Side-chain swaps in a minibinder against a peptidase MA-like domain

The target is a peptidase MA-like domain-containing protein from the Parcubacteria group.

Target sequence: MKYIQDISWYRNNYLNINLIKEETPHYFFYFQKESLAEKNIKSIIDIKEVHYEKVLNWLKLNNNRKINYYLYPSLKEKKFLMGDNSLGNAIWEELEIENRESNSKKFEIHVVYSEKCKFIGEHEDTHLLSLPWGLSIYLFCEGLAQYMENSFMGEDLHVVAKKLLQKNKLYSLEWLLENSNWNNVDSVVIYPQVGSFIKYLIESYGKENFKKVYQSTSRKKETAENSLEINKVYQKNINQLEKEWHLFLKK

Starting binder sequence: MSEKIEKLLDELSKIPEKDLGKMQEKFSELFKNISPEIFNEIYKNYIETDDFDEFIEFLKKVFKKQ

Predicted starting complex, target first:
Amino acid sequence: MKYIQDISWYRNNYLNINLIKEETPHYFFYFQKESLAEKNIKSIIDIKEVHYEKVLNWLKLNNNRKINYYLYPSLKEKKFLMGDNSLGNAIWEELEIENRESNSKKFEIHVVYSEKCKFIGEHEDTHLLSLPWGLSIYLFCEGLAQYMENSFMGEDLHVVAKKLLQKNKLYSLEWLLENSNWNNVDSVVIYPQVGSFIKYLIESYGKENFKKVYQSTSRKKETAENSLEINKVYQKNINQLEKEWHLFLKK
Amino acid sequence: MSEKIEKLLDELSKIPEKDLGKMQEKFSELFKNISPEIFNEIYKNYIETDDFDEFIEFLKKVFKKQ
Repeated sequence: MKYIQDISWYRNNYLNINLIKEETPHYFFYFQKESLAEKNIKSIIDIKEVHYEKVLNWLKLNNNRKINYYLYPSLKEKKFLMGDNSLGNAIWEELEIENRESNSKKFEIHVVYSEKCKFIGEHEDTHLLSLPWGLSIYLFCEGLAQYMENSFMGEDLHVVAKKLLQKNKLYSLEWLLENSNWNNVDSVVIYPQVGSFIKYLIESYGKENFKKVYQSTSRKKETAENSLEINKVYQKNINQLEKEWHLFLKK
Repeated sequence: MSEKIEKLLDELSKIPEKDLGKMQEKFSELFKNISPEIFNEIYKNYIETDDFDEFIEFLKKVFKKQ
């Protein structure tokens, strides 16, 4: 779903845009001269360095790679320069596609930063910083990322999910186990949905159980196999967990 | 304008704009060897134009001059 084209084309073409680079302890920030990001860069740095520590400490991991963090003035510009129509995305090289070490070492975040949309939350950082846990299914990867941000458009995850449940807008969690189904989802529903569900799992069944299921499920496994892993960890299938979560939201 | 570039522009004009993967493949090939100054003109036009067909016509003009 968040697969990104090779960025070499974008970097070569980006050289003619007045791109400013700012180095910080854990980031290289890239932004256009005279953009809102340039105006606010000191505040952005302070926010992102706090996010970095929060996410990494929660995961109990170490990381020595700086994140290349790109701030775009609009979705239109991000679409053209990045080739992605989302407000934010993370890019990493799957470690061993090719043994091409230097060109395969993508470790990047691309976000929109405008007056209307300051998309600089913990979501994308979590995708990159959680890589040592492995690449789980989208339900768990996107759910963890949104849980770490712990909101959706400034609102509480459970509050938004409850409203969506009341409107009968939530996707079936069983249907969301299949990664290919994520090509057909509405982002204003899916992100608060999976964020609320993962928050429920972590708070009701504990972080260690969530880590276990995250690491035992994989986008390289069949959906049926991932379903068995969920049942091993929680002693419940996804439909039972969904029912519990829905009842929780109604309280 | 080279035959290769004409073909790329023709293919671009037929790709649904929502097909970002295909569009990006063609952009990567089309823009591979252009000068920084020319890319900046293309970038400005893309940002200022709301009509993708109009953008494609602009690209055609740019590559005729090249």

All structures and binding outcomes described here are computed rather than measured.

1. F27->Y alters a binder helix 2 residue that packs on target F80. Relative to the starting design, it is predicted to improve binding. Y27 still rests on F80, and binder Q24 gains a hydrogen bond to the F80 backbone, perhaps through a small shift in packing. This mutant becomes the reference, the best design so far, on which subsequent swaps are made.

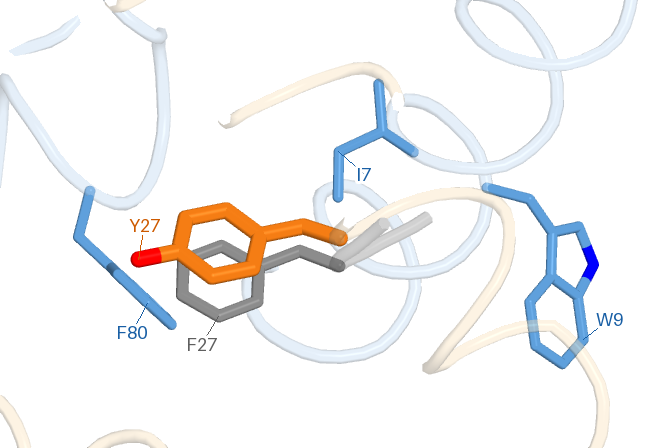
F27->Y near target I7, W9 and F80, with the old side chain gray, the new one orange and target residues blue. Only one of the repeated predictions is pictured each time, with dashes for its possible hydrogen bonds; the description keeps to bonds found in a majority of the models.

2. F39->D + Y46->F changes two helix 3 residues that pack on target F80; Y46 also packs on target K76 and bonds to it through its own backbone. The pair is predicted to destabilize the complex severely, leaving no reliable pose. A carboxylate beside the F80 ring is a plausible cause, though loss of the Y46 hydroxyl may contribute.

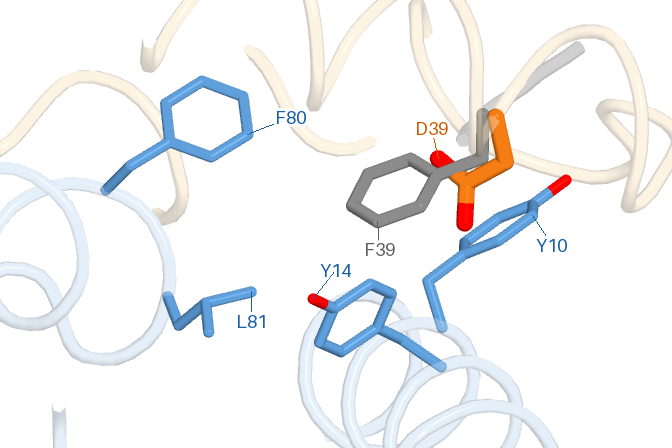
F39->D overlaid on the reference pose, with target Y10, Y14, F80 and L81.

3. L20->K replaces a helix 2 leucine lying against the target loop of G83, D84 and N85. The swap is predicted to weaken binding. K20 only grazes N85, and a salt bridge gained between binder E17 and target K79 does not compensate. The loop seems to favor nonpolar packing over a long, charged chain.

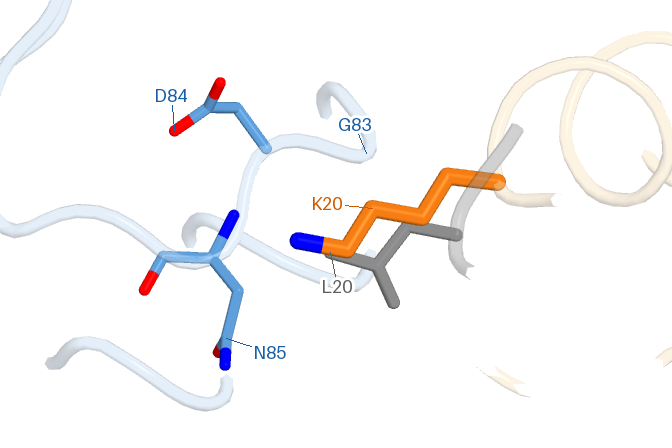
L20->K beside target G83, D84 and N85.

4. In E25->N + Y27->T + Y46->R, E25 is only marginally in contact with target Y3, whereas both tyrosines pack on target F80 and Y46 also holds target K76. The combination is predicted to impair binding greatly. No dependable placement emerges, probably because F80 loses two aromatic partners and arginine brings positive charge near K76.

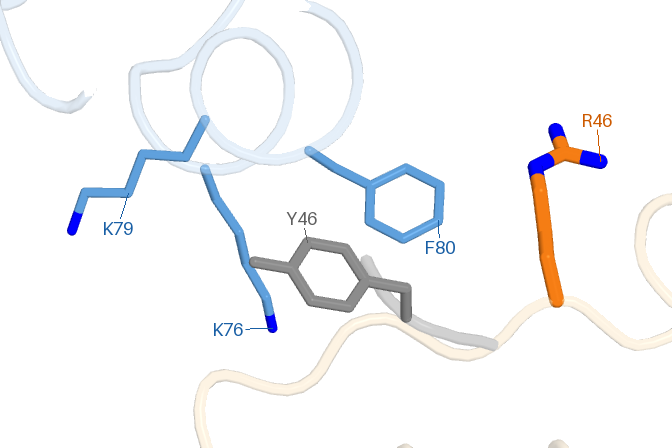
Y46->R overlaid on the reference pose, with target K76, K79 and F80.

5. Y27->G + I42->K replaces one residue packed on target F80 and another that just brushes it. This mutant is predicted to weaken binding sharply, and its docking is uncertain. Glycine removes the ring and may loosen helix 2, while lysine puts charge near a hydrophobic contact; either could be responsible.

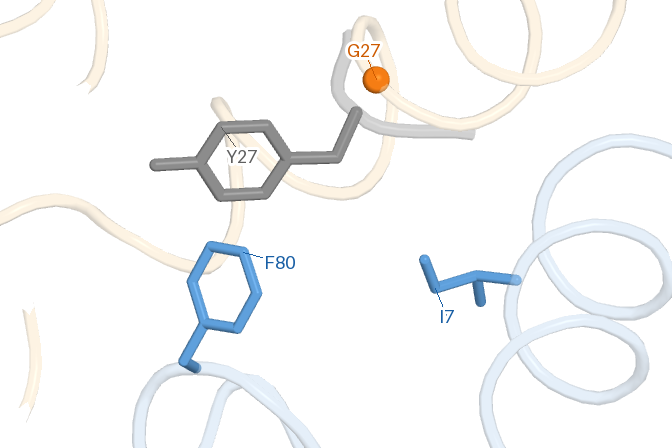
Y27->G overlaid on the reference pose, with target I7 and F80.

6. E29->I + Y43->M + I47->A spans helices 2 and 3. E29 has no lasting target contact. Y43 packs on target Y14, E77, F80 and L81 and hydrogen-bonds to E77, while I47 packs on E77 and bonds through its backbone to target K76. The swaps are predicted to destabilize the complex greatly. No convincing pose remains, plausibly because methionine lacks the ring and hydroxyl of Y43 and alanine covers less of E77.

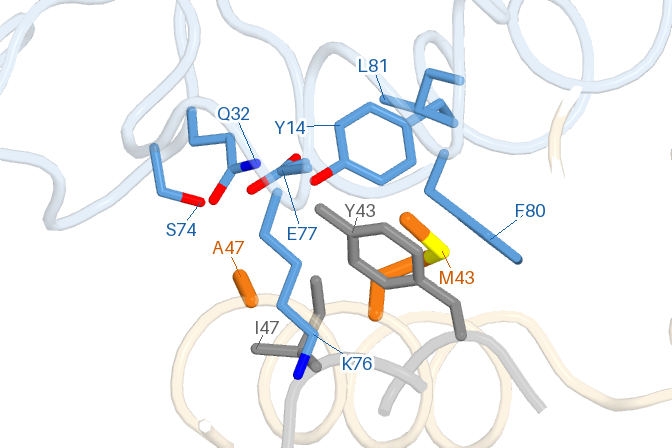
Y43->M + I47->A among target Y14, Q32, K76, E77, F80 and L81.

7. F31->N exchanges a helix 2 ring that rests on target Y10 and F80. It is predicted to impair binding. N31 packs on target W9 instead, suggesting that a small polar amide cannot replace phenylalanine in this aromatic cluster. The reference still carries only F27->Y.

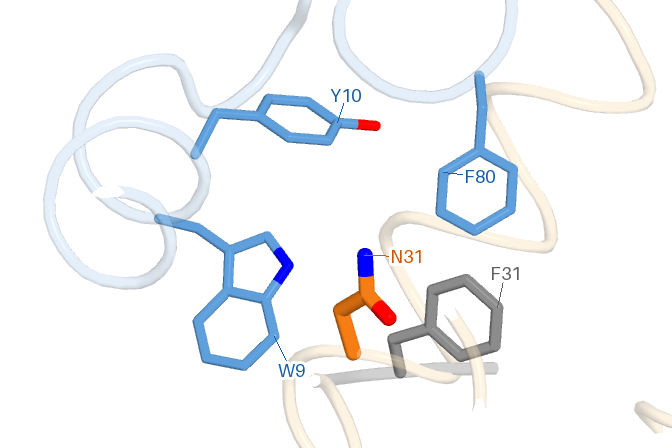
F31->N near target W9, Y10 and F80.

8. L20->A + Y43->T shortens the leucine on target G83, D84 and N85 and the tyrosine bonded to target E77. Together they are predicted to weaken binding. A20 reaches target K79 and G83 only; T43 keeps target Y14, F80 and L81 but loses E77. Binder Q24 gains packing on target I7, and binder P36 on target W9 and N13, apparently too little to offset the losses.

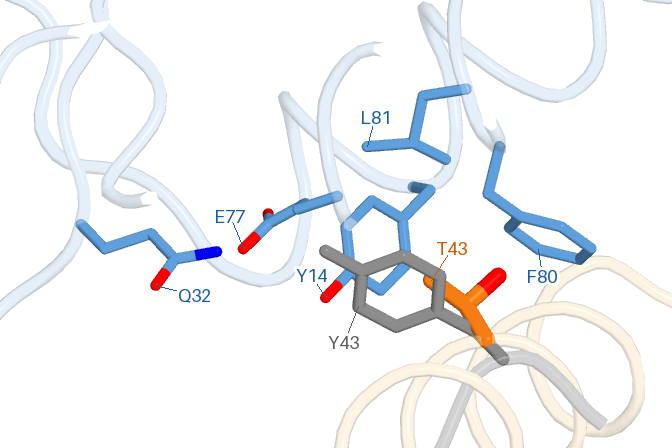
Y43->T with target Y14, Q32, E77, F80 and L81.

9. In P36->G + I47->K + K61->E, P36 skims target I17, I47 contacts target K76 and E77, and K61 in helix 4 has no steady partner on the target. The set is predicted to stabilize the complex. G36 lightly touches target N13, K47 keeps the isoleucine's contacts, E61 stays off the interface, and binder Y46 gains a hydrogen bond to the K76 backbone. Lysine may suit the acidic E77, but no salt bridge appears and no swap can be credited alone. All three join the reference.

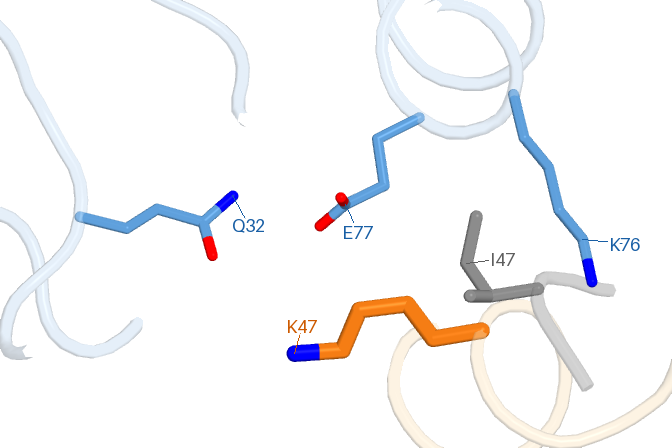
I47->K beside target Q32, K76 and E77.

10. Q24->W + F31->T + K47->Y alters three contacts: Q24 bonds to the target F80 backbone and packs on G83, F31 lies on target W9, Y10 and F80, and K47 meets target K76 and E77. The mutant is predicted to impair binding severely and cannot be placed with confidence. Tryptophan may crowd the target backbone while threonine leaves the aromatic cluster underfilled.

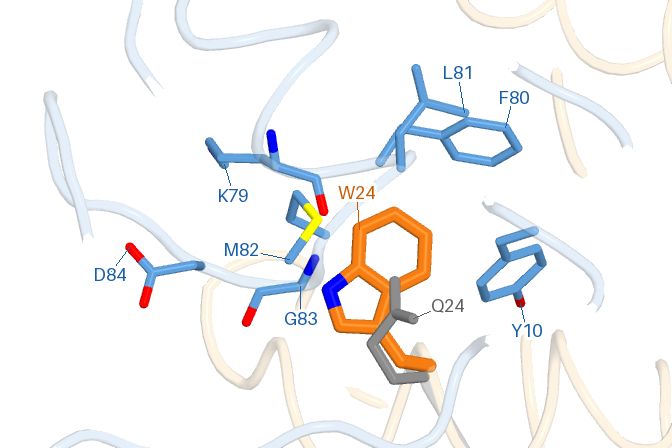
Q24->W overlaid on the reference pose, with target Y10, F80, L81, M82 and G83.

11. L20->E + F31->W + Y46->K replaces the residues on the target G83 loop, the target aromatic cluster and target K76, respectively. These swaps are predicted to destabilize the complex strongly, with no trustworthy binding mode. Like charges would meet twice, E20 near target D84 and K46 near K76, and tryptophan may be too bulky at 31.

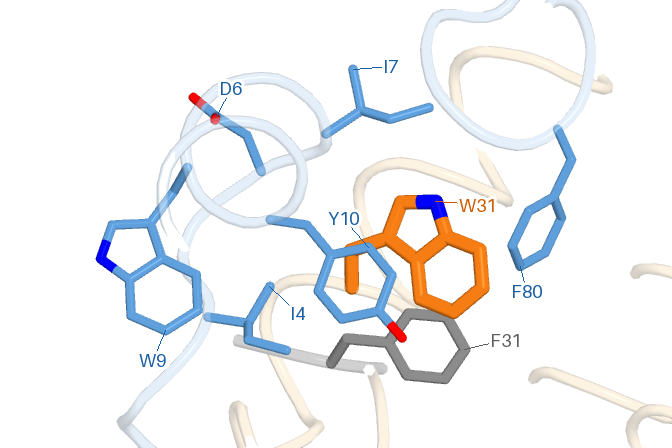
F31->W near target I7, W9, Y10 and F80.

12. Y27->S + F31->M + K47->M changes both helix 2 rings that pack on target Y10 and F80, plus the lysine on target E77. The combination is predicted to weaken binding greatly. The binder's position becomes uncertain, most likely from losing both rings at once, although the contribution of M47 is unresolved.

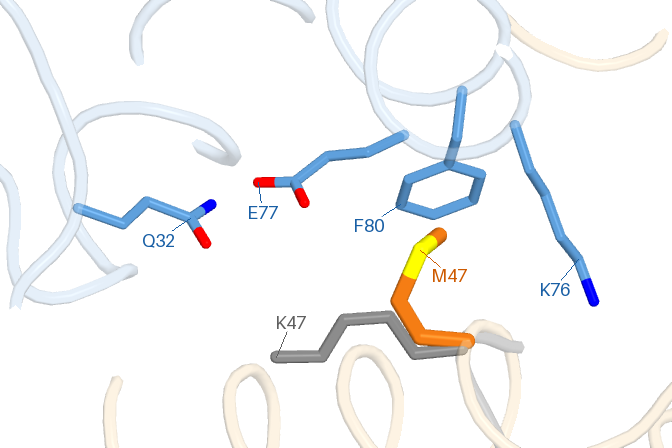
K47->M with target Q32, K76, E77 and F80.

13. L20->V + E25->L changes the leucine on target G83, D84 and N85 and a glutamate with no persistent target contact. The pair is predicted to strengthen binding. V20 retains all three loop contacts and adds target K79; L25 stays clear of the target, and binder Y43 loses packing on target I17. Valine may fit the loop more snugly, though an indirect effect of L25 is possible. Both swaps are carried forward.

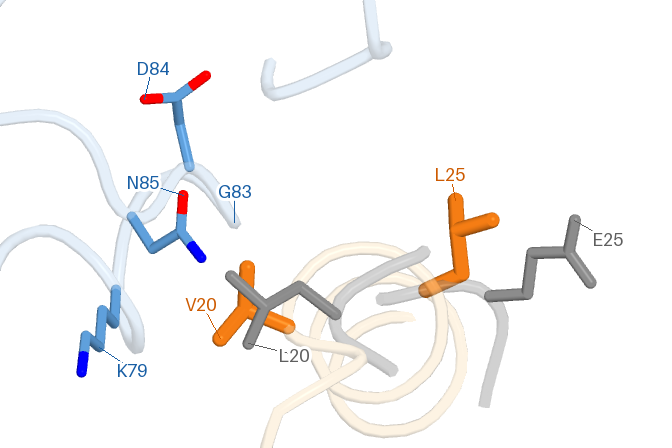
L20->V + E25->L, shown with target K79, G83, D84 and N85.

14. Q24->L + Y27->H + F31->A acts along helix 2, where Q24 now packs on target Y10, M82 and G83, Y27 on target F80, and F31 on target W9 and F80. It is predicted to impair binding heavily, and no well-defined complex results. Reduced hydrophobic cover on F80 is a likely cause, and leucine also offers no side-chain hydrogen bond.

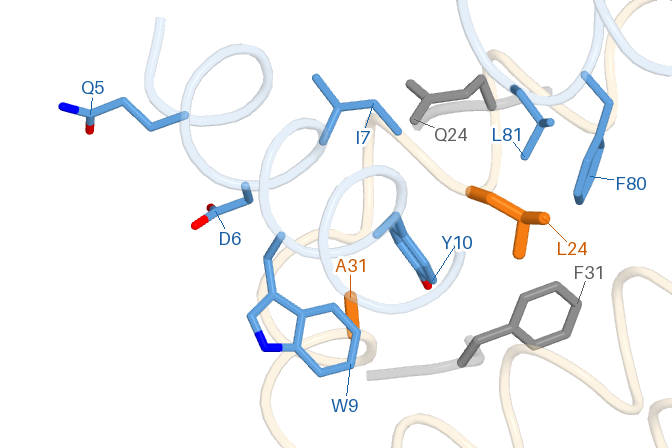
Q24->L + F31->A among target I7, W9, Y10, F80 and L81.

15. In Q24->N + S28->G + K60->Y, Q24 rests on target Y10, M82 and G83, S28 glances off target W9 and Y10, and K60 makes no stable target contact. The mutant is predicted to improve binding. N24 hydrogen-bonds to the backbone of target F80 and L81 while packing on M82 and G83. G28 just reaches W9, Y60 remains off the interface, and binder N40 loses packing on target I17. The shorter amide may be better placed at the end of this target helix, but its effect is not isolated. The reference takes all three swaps.

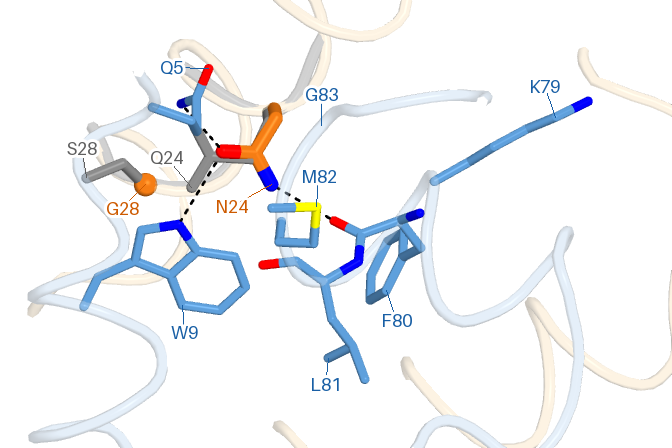
Q24->N + S28->G near target W9, F80, L81, M82 and G83.

16. F31->M replaces the ring packed on target F80. The swap is predicted to destabilize the complex. M31 touches both target W9 and F80, but binder N24 loses its bond to the target L81 backbone. A flexible chain may brace helix 2 less well than a rigid ring, and F31 is retained.

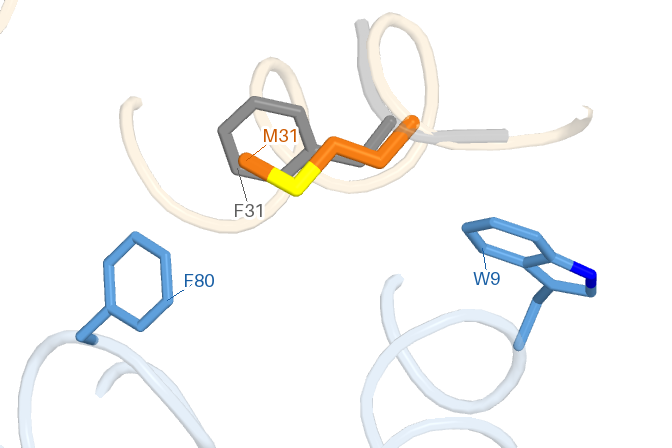
F31->M beside target W9 and F80.

The best design overall is mutant 15, which has a confidently modelled interface and is predicted to bind far better than the start. It carries L20->V + Q24->N + E25->L + F27->Y + S28->G + P36->G + I47->K + K60->Y + K61->E.

Final binder sequence: MSEKIEKLLDELSKIPEKDVGKMNLKYGELFKNISGEIFNEIYKNYKETDDFDEFIEFLYEVFKKQ

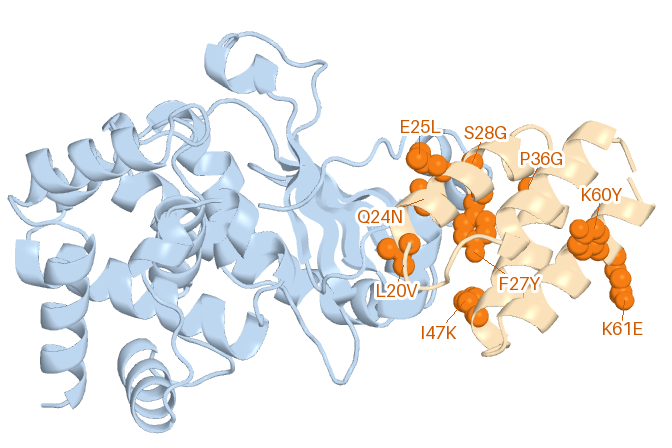
The final complex, with the target pale blue, the binder pale orange and side chains that differ from the start as orange spheres.

The predictions favor a ring of aromatic side chains around target F80, supplied by binder Y27, F31, F39, Y43, Y46 and F55. Single swaps support tyrosine over phenylalanine at 27, and phenylalanine over asparagine or methionine at 31. Evidence from combined swaps favors a compact nonpolar residue such as valine at 20, against the target G83 loop, and a short amide at 24, bonding to the target F80 and L81 backbone.

On the helix 3 side, the favored design uses Y43 to hydrogen-bond to target Q32 and E77, and K47 to pack on E77. Target K76 is held by the backbone of binder residues 46, 47 and 49 and by a salt bridge from binder D50, a position left unvaried. The predictions argue against charge at 20, shrinking or charging the aromatic positions, and especially losing several rings around F80 together.